Fitting an antibody Fv to a Pseudoclavibacter oxidase family protein

The surface covered by this binder combines helix, strand and loop, with charged side chains lying among hydrophobic ones. It belongs to a pyridoxamine 5'-phosphate oxidase family protein from Pseudoclavibacter.

Target sequence: MEDDQLITVLSDEESRRLLRATTFGRIAFAVNGRVEIYPINVVFSEPDGEIVFKSAPGFKLAGASIAKEVVFQSDALGDGFATSLVARGGARVLSTEAELERAEQLGVRPLIATPKNEYVAITVAEVSGRRYITGEEAEPLIDTVA

Starting antibody Fv: VH: QVQLVQSGAEVKKPGSSVKVSCKASGGTFRNLSISWVRQAPGQGLEWMGSINTRLGTANYAQKFQGRVTITADESTSTAYMELSSLRSEDTAVYYCARLAFSDKSHWGQGTLVTVSS VL: DIQMTQSPSSVSASVGDRVTITCRASQGVSIYLNWYQQKPGKAPKLLIYAASKLKSGVPSRFSGSGSGTDFTLTISSLQPEDFATYYCQQFFLGYTFGQGTKVEIK

Backbone model:
Amino acid sequence: MEDDQLITVLSDEESRRLLRATTFGRIAFAVNGRVEIYPINVVFSEPDGEIVFKSAPGFKLAGASIAKEVVFQSDALGDGFATSLVARGGARVLSTEAELERAEQLGVRPLIATPKNEYVAITVAEVSGRRYITGEEAEPLIDTVA
Amino acid sequence: QVQLVQSGAEVKKPGSSVKVSCKASGGTFRNLSISWVRQAPGQGLEWMGSINTRLGTANYAQKFQGRVTITADESTSTAYMELSSLRSEDTAVYYCARLAFSDKSHWGQGTLVTVSS
Amino acid sequence: DIQMTQSPSSVSASVGDRVTITCRASQGVSIYLNWYQQKPGKAPKLLIYAASKLKSGVPSRFSGSGSGTDFTLTISSLQPEDFATYYCQQFFLGYTFGQGTKVEIK
Repeated sequence: MEDDQLITVLSDEESRRLLRATTFGRIAFAVNGRVEIYPINVVFSEPDGEIVFKSAPGFKLAGASIAKEVVFQSDALGDGFATSLVARGGARVLSTEAELERAEQLGVRPLIATPKNEYVAITVAEVSGRRYITGEEAEPLIDTVA
Repeated sequence: QVQLVQSGAEVKKPGSSVKVSCKASGGTFRNLSISWVRQAPGQGLEWMGSINTRLGTANYAQKFQGRVTITADESTSTAYMELSSLRSEDTAVYYCARLAFSDKSHWGQGTLVTVSS
Repeated sequence: DIQMTQSPSSVSASVGDRVTITCRASQGVSIYLNWYQQKPGKAPKLLIYAASKLKSGVPSRFSGSGSGTDFTLTISSLQPEDFATYYCQQFFLGYTFGQGTKVEIK
């Protein structure tokens, strides 16, 4: 019991709470057997269980809309630890007035602002988090591989 | 083995600003989380904010957002905390500390800041 | 910010007594909780990290337990040098402290 814990596995609830503080990461999804990955600014809407971002029309949204599962990943650096969150779920472009009003209140900013940015929501079906004990003299695993 | 040494006591007037320094010695300044914690006379410890010295990014307690600025200078191995628009209730001992996830957590000696008219 | 609430605010006890201090987080913090001891005029000292791990050099009469929202610091047999104020501090998200528990020796 001691010692072998270089990795702490976080519960779904704990991971969702860390998502509340998460503002940036990357979305990954498969299109015709090819994995695409893009950086995004995000806000996690805990009441809706959704990761929301703004994207340019036709670029990321086409890929995310046709994927039955997308993966959102983020990481953060602490002193003596690093955290990685992975969330999985389906994505959709928001279109109803109610959805757009709720998304606007979240205050998410697009990574690249265009006149026709669209809101995209990822319904988080599962989220996992891991914290890695990095030691005082070790380089952070996540920061150095990004 | 990192030691945190803070700047000396200061007396300030209301409405002014104070900038306290925290020099790290005896180890590397890279990839540290340096926190600022204050303690008013007879009161408890109050976290103000932290900076990751590798990334240069700071995270602030909500109460201090907008009044405190935390920075770090890798070339001098020094972190700084600046508190603006001082009031008499800001009279406190200000600590820098490493609040690490390990047994390596430790504290500077504290800096008394007195705000009086 | 995650709020940390300690109980009791103070305790008066005799040498040899068992002292228990509790700390509750407003949101779960997993095992990311430290305990500190502070004596008058001194900076705080780390006692327990990661909820239950004893810092090197700290006497074994100190122990910590808990995870999630509820945590306990126990002093199994109070000694004269244990007169101090004790703080819990979470580091799951931010670095917030409890309000402190003053231990007074009769």

Nothing here is measured in a laboratory: every structure and every effect is a computed prediction. Binder residues carry H: or L: for the heavy or light chain, target residues have no prefix, and numbering is sequential along each chain. Each round tests a mutation against the reference, the best design so far.

Round 1 makes L:Y32W in CDR-L1. The starting design has no reliable placement on the target, so the contacts of L:Tyr32 are unknown. What the mutation does is boost predicted binding, and the variant becomes the reference. L:Trp32 lies against Phe81 and Arg131, where its broad indole probably suits both an aromatic neighbor and a flat, positive guanidinium group.

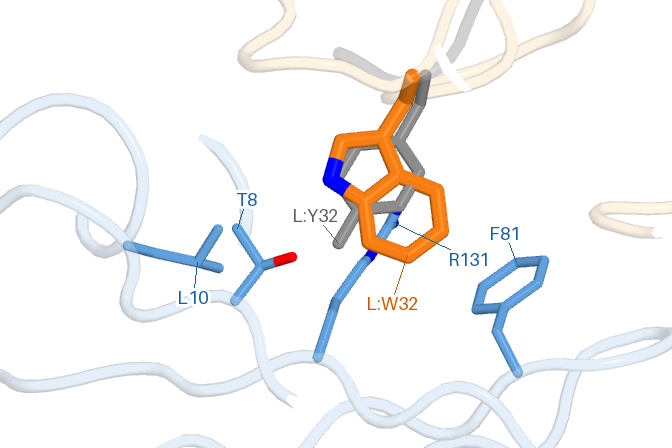
L:Y32W beside Thr8, Leu10, Phe81 and Arg131, with the old side chain gray, the new one orange and target residues blue. Dashes in these pictures mark polar contacts in a single prediction; the text goes by what most predictions agree on, which may be fewer bonds.

Round 2 tries H:S33I in CDR-H1, where H:Ser33 rests against Asp79 and shares a backbone hydrogen bond with it. When isoleucine is introduced, the modelled complex is far weaker, and serine stays. The variant cannot be placed reliably, so no contacts explain the loss.

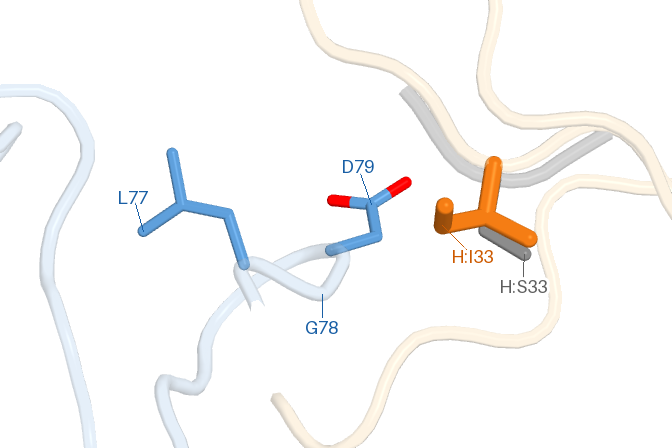
H:S33I laid onto the earlier design's pose, near Leu77, Gly78 and Asp79.

Round 3 makes L:S30N in CDR-L1, where L:Ser30 only grazes Thr8 and Glu14. With asparagine present, the binder's hold is predicted to tighten, and the mutation is kept. L:Asn30 meets Glu14 and hydrogen-bonds to it, plausibly because the amide reaches a carboxylate that serine cannot. The binder also shifts, gaining a hydrogen bond from L:Gln27 to Arg17 and losing the contact of L:Phe92 with Leu10.

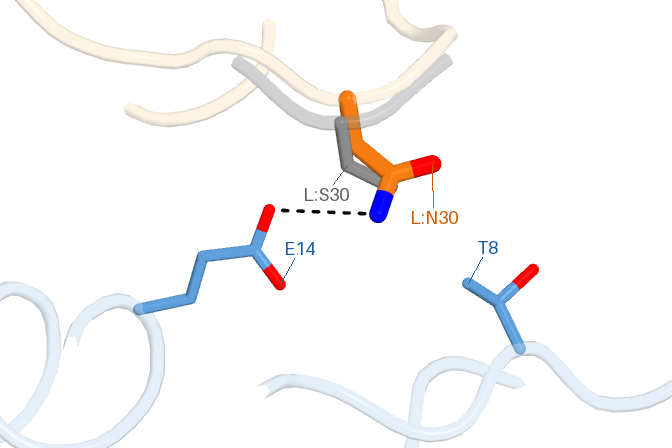
L:S30N with Thr8 and Glu14.

Round 4 repeats H:S33I on the new reference, in which serine retains its contact and backbone bond with Asp79. Computed binding is about the same, and the mutation is not adopted. H:Ile33 touches Gly78 and Asp79 without that bond, while H:Lys104 gains a salt bridge to Glu136. These changes may offset one another.

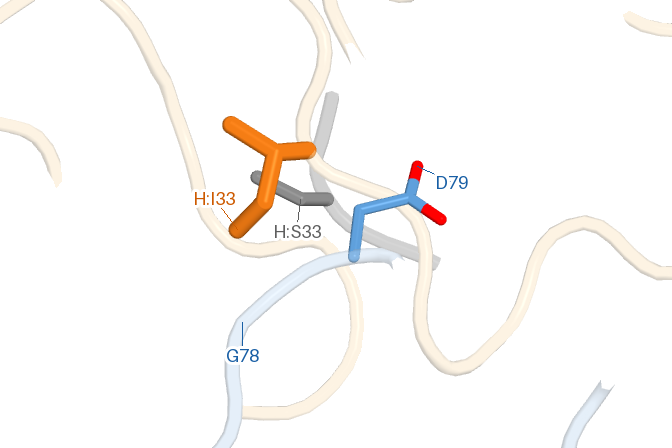
H:S33I with Gly78 and Asp79.

Round 5 tests H:A100K in CDR-H3, where H:Ala100 sits against Asp79. What this does is reduce predicted binding, so alanine remains. Lysine reaches Asp79 and Glu136, but the binder moves, and Asp79 loses its backbone hydrogen bonds with H:Ser33 and H:Phe101 and its packing with H:Arg98. The charge suits this acidic patch, yet the long side chain seems to disturb the fit around it.

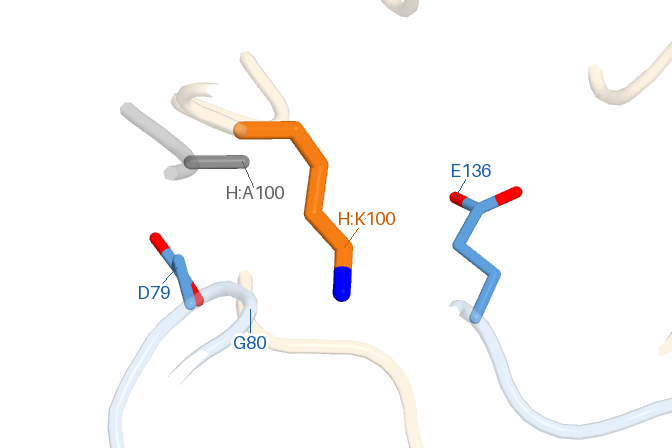
H:A100K with Asp79, Gly80 and Glu136.

Round 6 makes L:N30D, replacing the amide that hydrogen-bonds to Glu14. When aspartate is introduced, the predicted complex is far weaker, and the reference stands. No dependable pose emerges. Aspartate is about the size of asparagine, so the likely cause is the exchange of a hydrogen-bond donor for a charge that repels Glu14.

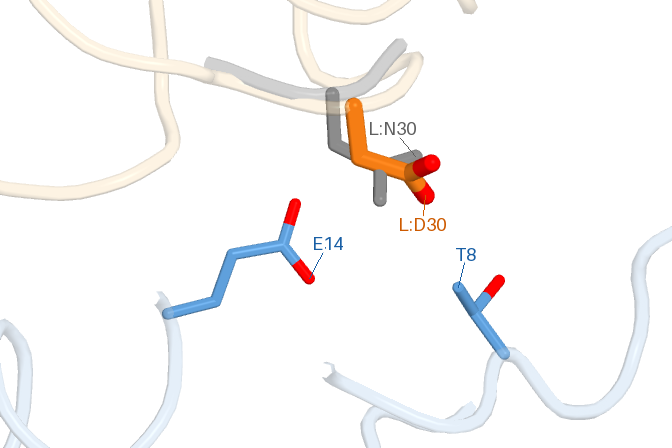
L:N30D with Thr8 and Glu14.

Round 7 tries L:F92I in CDR-L3. L:Phe92 lies across Glu14, Arg17 and Leu18 of a target helix and has a backbone hydrogen bond with Arg131. With isoleucine in place, the hold is expected to loosen greatly, so phenylalanine stays. L:Ile92 keeps the Arg131 bond and touches Leu10 and Glu14, but leaves Arg17 and Leu18.

As the binder shifts, Arg17 loses its hydrogen bonds with L:Gln27 and L:Gly28. A new salt bridge from L:Asp1 to Arg17 does not compensate, nor do new contacts of L:Asn30 and L:Trp32 with Thr8. The ring apparently covers the helix in a way that a smaller, branched group cannot.

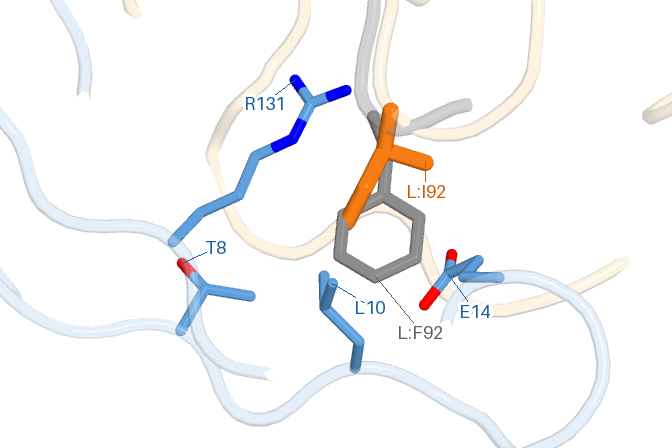
L:F92I with Thr8, Leu10, Glu14 and Arg131, the old binder laid onto the new pose.

Round 8 makes H:S33A, removing the hydroxyl from the serine beside Asp79. The computed result is essentially unaltered binding, and the reference is retained. The pose shifts and alanine scarcely reaches Asp79, which suggests that the serine's contacts are dispensable here.

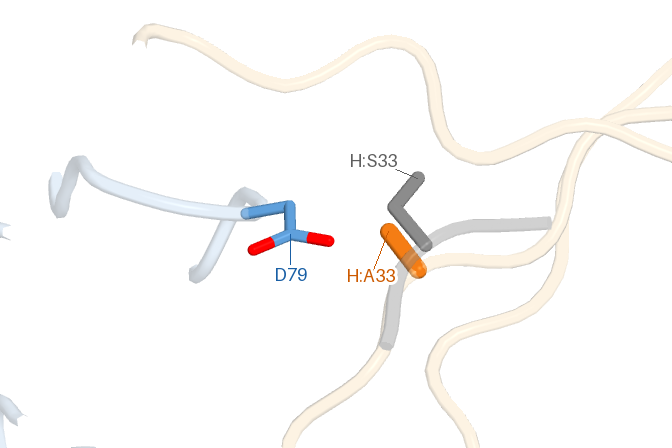
H:S33A with Asp79.

Round 9 tests H:A100R at the alanine that rests on Asp79. What arginine does is cut predicted binding sharply, and it is discarded. The variant has no trustworthy pose, but taken with lysine it suggests too little room for a long side chain, even one of complementary charge.

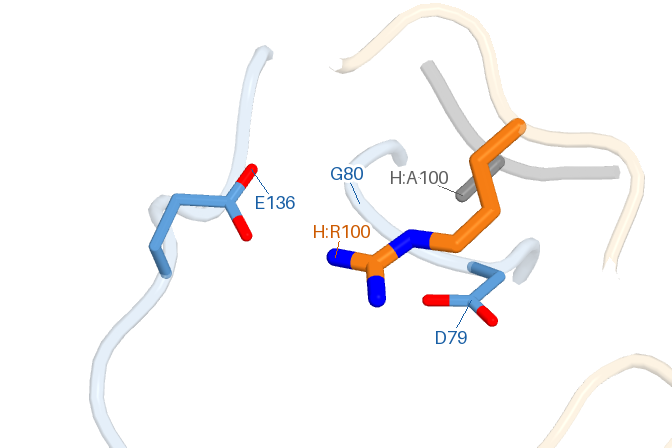
H:A100R laid onto the earlier design's pose, near Asp79, Gly80 and Glu136.

Round 10 makes L:G28I in CDR-L1, where the backbone of L:Gly28 hydrogen-bonds to Arg17. When isoleucine is introduced, the modelled complex is much weaker, and glycine stays. The binder finds no clear placement. A branched side chain may crowd the helix or disfavor a loop shape that glycine allows.

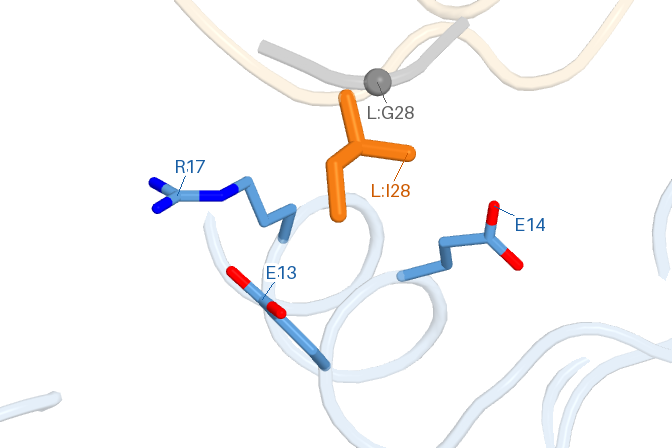
L:G28I with Glu13, Glu14 and Arg17.

Round 11 tries L:F92R, replacing the ring that covers Glu14, Arg17 and Leu18. With arginine present, the hold is predicted to loosen severely, and the reference is unchanged. No reliable pose results. Arginine could in principle pair with Glu14, but it probably sacrifices nonpolar packing while bringing positive charge close to Arg17 and Arg131.

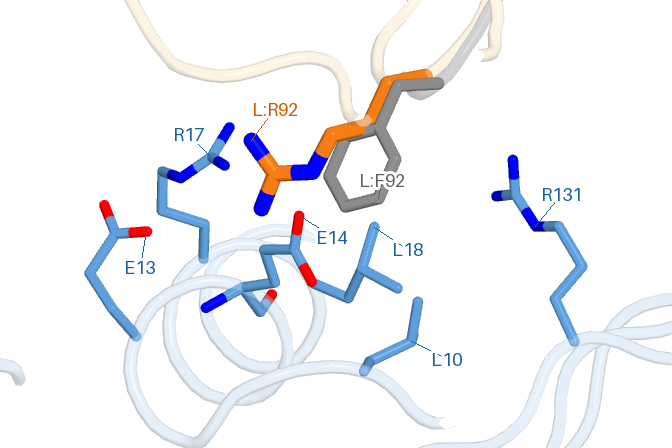
L:F92R laid onto the earlier design's pose, near Glu14, Arg17, Leu18 and Arg131.

Round 12 makes L:G28D at the glycine bonded to Arg17. Computed binding is far weaker, and the mutation is dropped. There is no convincing pose in which to look for a salt bridge with Arg17. Repulsion from Glu14 may contribute, although the uncharged isoleucine result points to the loss of glycine itself.

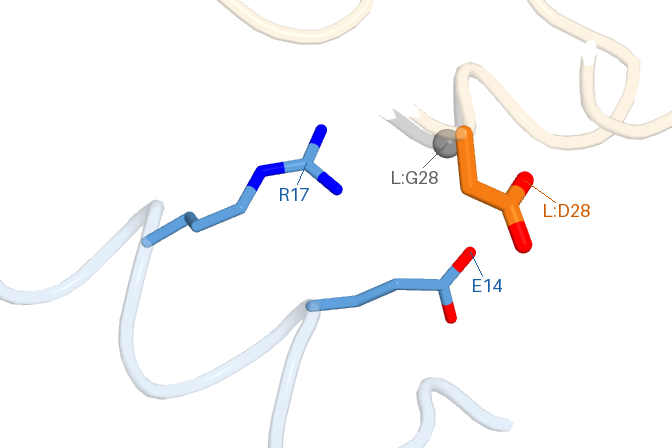
L:G28D with Glu14 and Arg17.

Round 13 tests L:G28Q, putting a flexible, neutral side chain at the same Arg17 contact. What it does is reduce predicted binding, though less than isoleucine or aspartate, and glycine again stays. L:Gln28 only brushes Glu14 and Arg17, and the backbone bond is gone. All three replacements fit the idea that glycine lets this loop approach the helix closely.

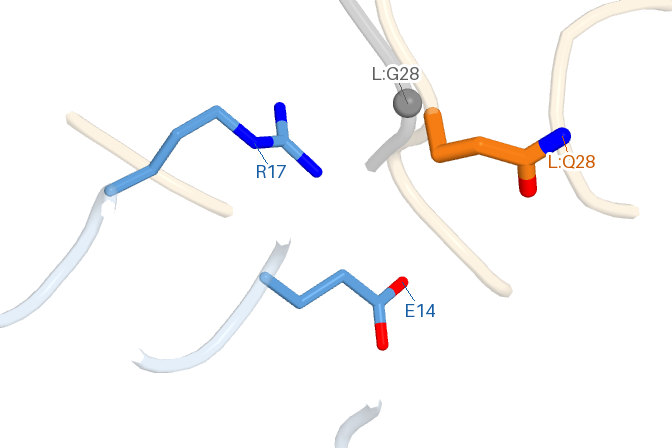
L:G28Q with Glu14 and Arg17.

Round 14 makes H:R54I in CDR-H2, where H:Arg54 has only a glancing contact with Leu77. When isoleucine is introduced, the predicted complex is scarcely different, and the reference stands. H:Ile54 makes no lasting contact, while a shift in pose brings L:Trp32 against Ile133. The mutated position seems too peripheral to matter much.

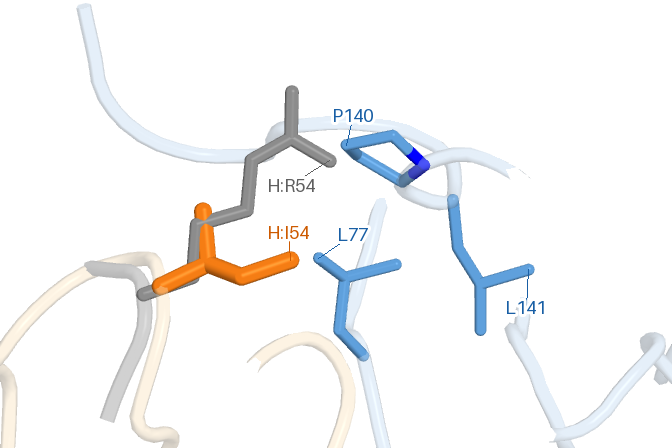
H:R54I with Leu77, Pro140 and Leu141.

Round 15 tries L:F91L in CDR-L3, where L:Phe91 lies against Phe81 and shares a backbone hydrogen bond with Arg131. With leucine in place, the hold is expected to tighten, and this variant becomes the reference. L:Leu91 hardly reaches either residue, but L:Trp32 gains contact with Thr8, and L:Phe92 now presses against Arg131. The smaller side chain may help indirectly, by letting its aromatic neighbors settle.

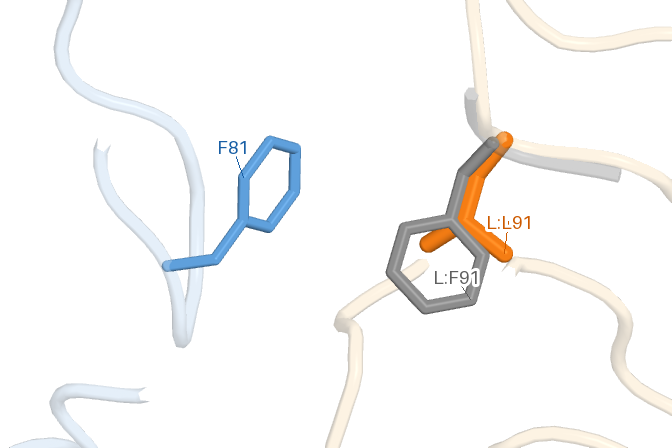
L:F91L with Phe81.

Round 16 applies H:S33I to this reference, where serine still has its contact and backbone bond with Asp79. The computed result is tighter binding, and the mutation is carried forward. H:Ile33 rests on Gly78 alone, which does not by itself explain the gain. The same mutation is very harmful before L:S30N, neutral after it and favorable once L:F91L is added, so the light chain may influence how the heavy chain meets this target loop.

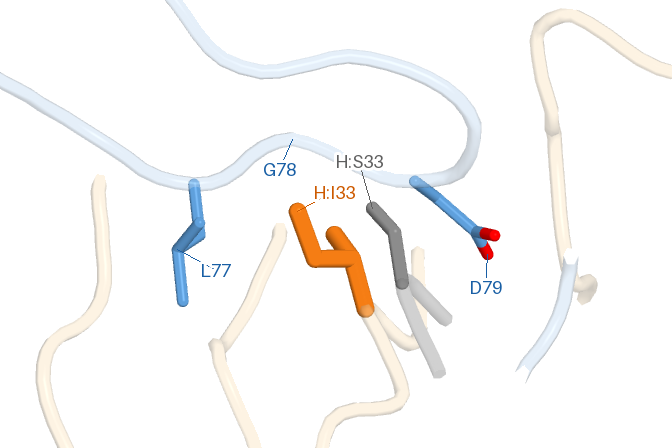
H:S33I with Leu77, Gly78 and Asp79.

Round 17 makes L:N30Y at the asparagine that touches and hydrogen-bonds to Glu14. What tyrosine does is lower predicted binding greatly, and asparagine stays. The variant has no well-defined pose. Tyrosine can donate a hydrogen bond, but its ring is probably too large for the space beside the helix.

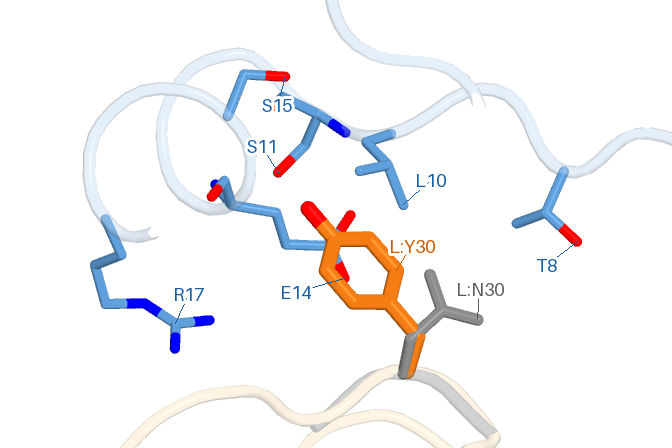
L:N30Y laid onto the earlier design's pose, near Thr8, Leu10, Glu14 and Arg17.

The best design overall is that of round 16, L:Y32W+L:S30N+L:F91L+H:S33I. It is predicted to bind far better than the start, and its interface is modelled with confidence.

Final sequence: VH: QVQLVQSGAEVKKPGSSVKVSCKASGGTFRNLIISWVRQAPGQGLEWMGSINTRLGTANYAQKFQGRVTITADESTSTAYMELSSLRSEDTAVYYCARLAFSDKSHWGQGTLVTVSS VL: DIQMTQSPSSVSASVGDRVTITCRASQGVNIWLNWYQQKPGKAPKLLIYAASKLKSGVPSRFSGSGSGTDFTLTISSLQPEDFATYYCQQLFLGYTFGQGTKVEIK

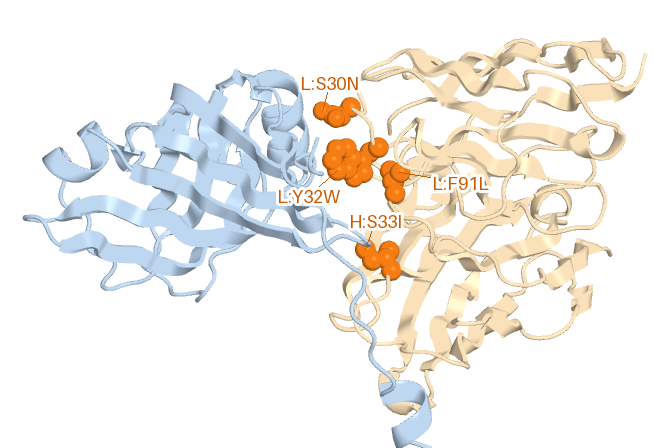
The whole final complex, with the target pale blue, the binder pale orange and the side chains that differ from the start as orange spheres.

Along the target helix, the predictions favor close approach and matched size. Glycine at L:28 bonds to Arg17 beside L:Gln27, a compact neutral donor at L:30 meets Glu14, and an aromatic ring at L:92 spans Glu14, Arg17, Leu18 and Arg131, with L:Leu93 also covering Leu18. Over the strands they favor tryptophan at L:32, against Thr8, Phe81 and Arg131, and leucine rather than phenylalanine at L:91.

At the acidic loops, the favored design keeps alanine at H:100 between two residues not varied here. H:Arg98 forms salt bridges with Asp79 and Glu136, and H:Phe101 bonds to the backbone of Asp79 while touching Phe81 and Ile133. Isoleucine at H:33 is favored only with the light-chain mutations in place. The predictions argue against long cations at H:100, an acid or a bulky ring at L:30, a side chain at L:28 and loss of the ring at L:92. On this surface, a complementary charge nearby does not appear to make up for a disturbed fit.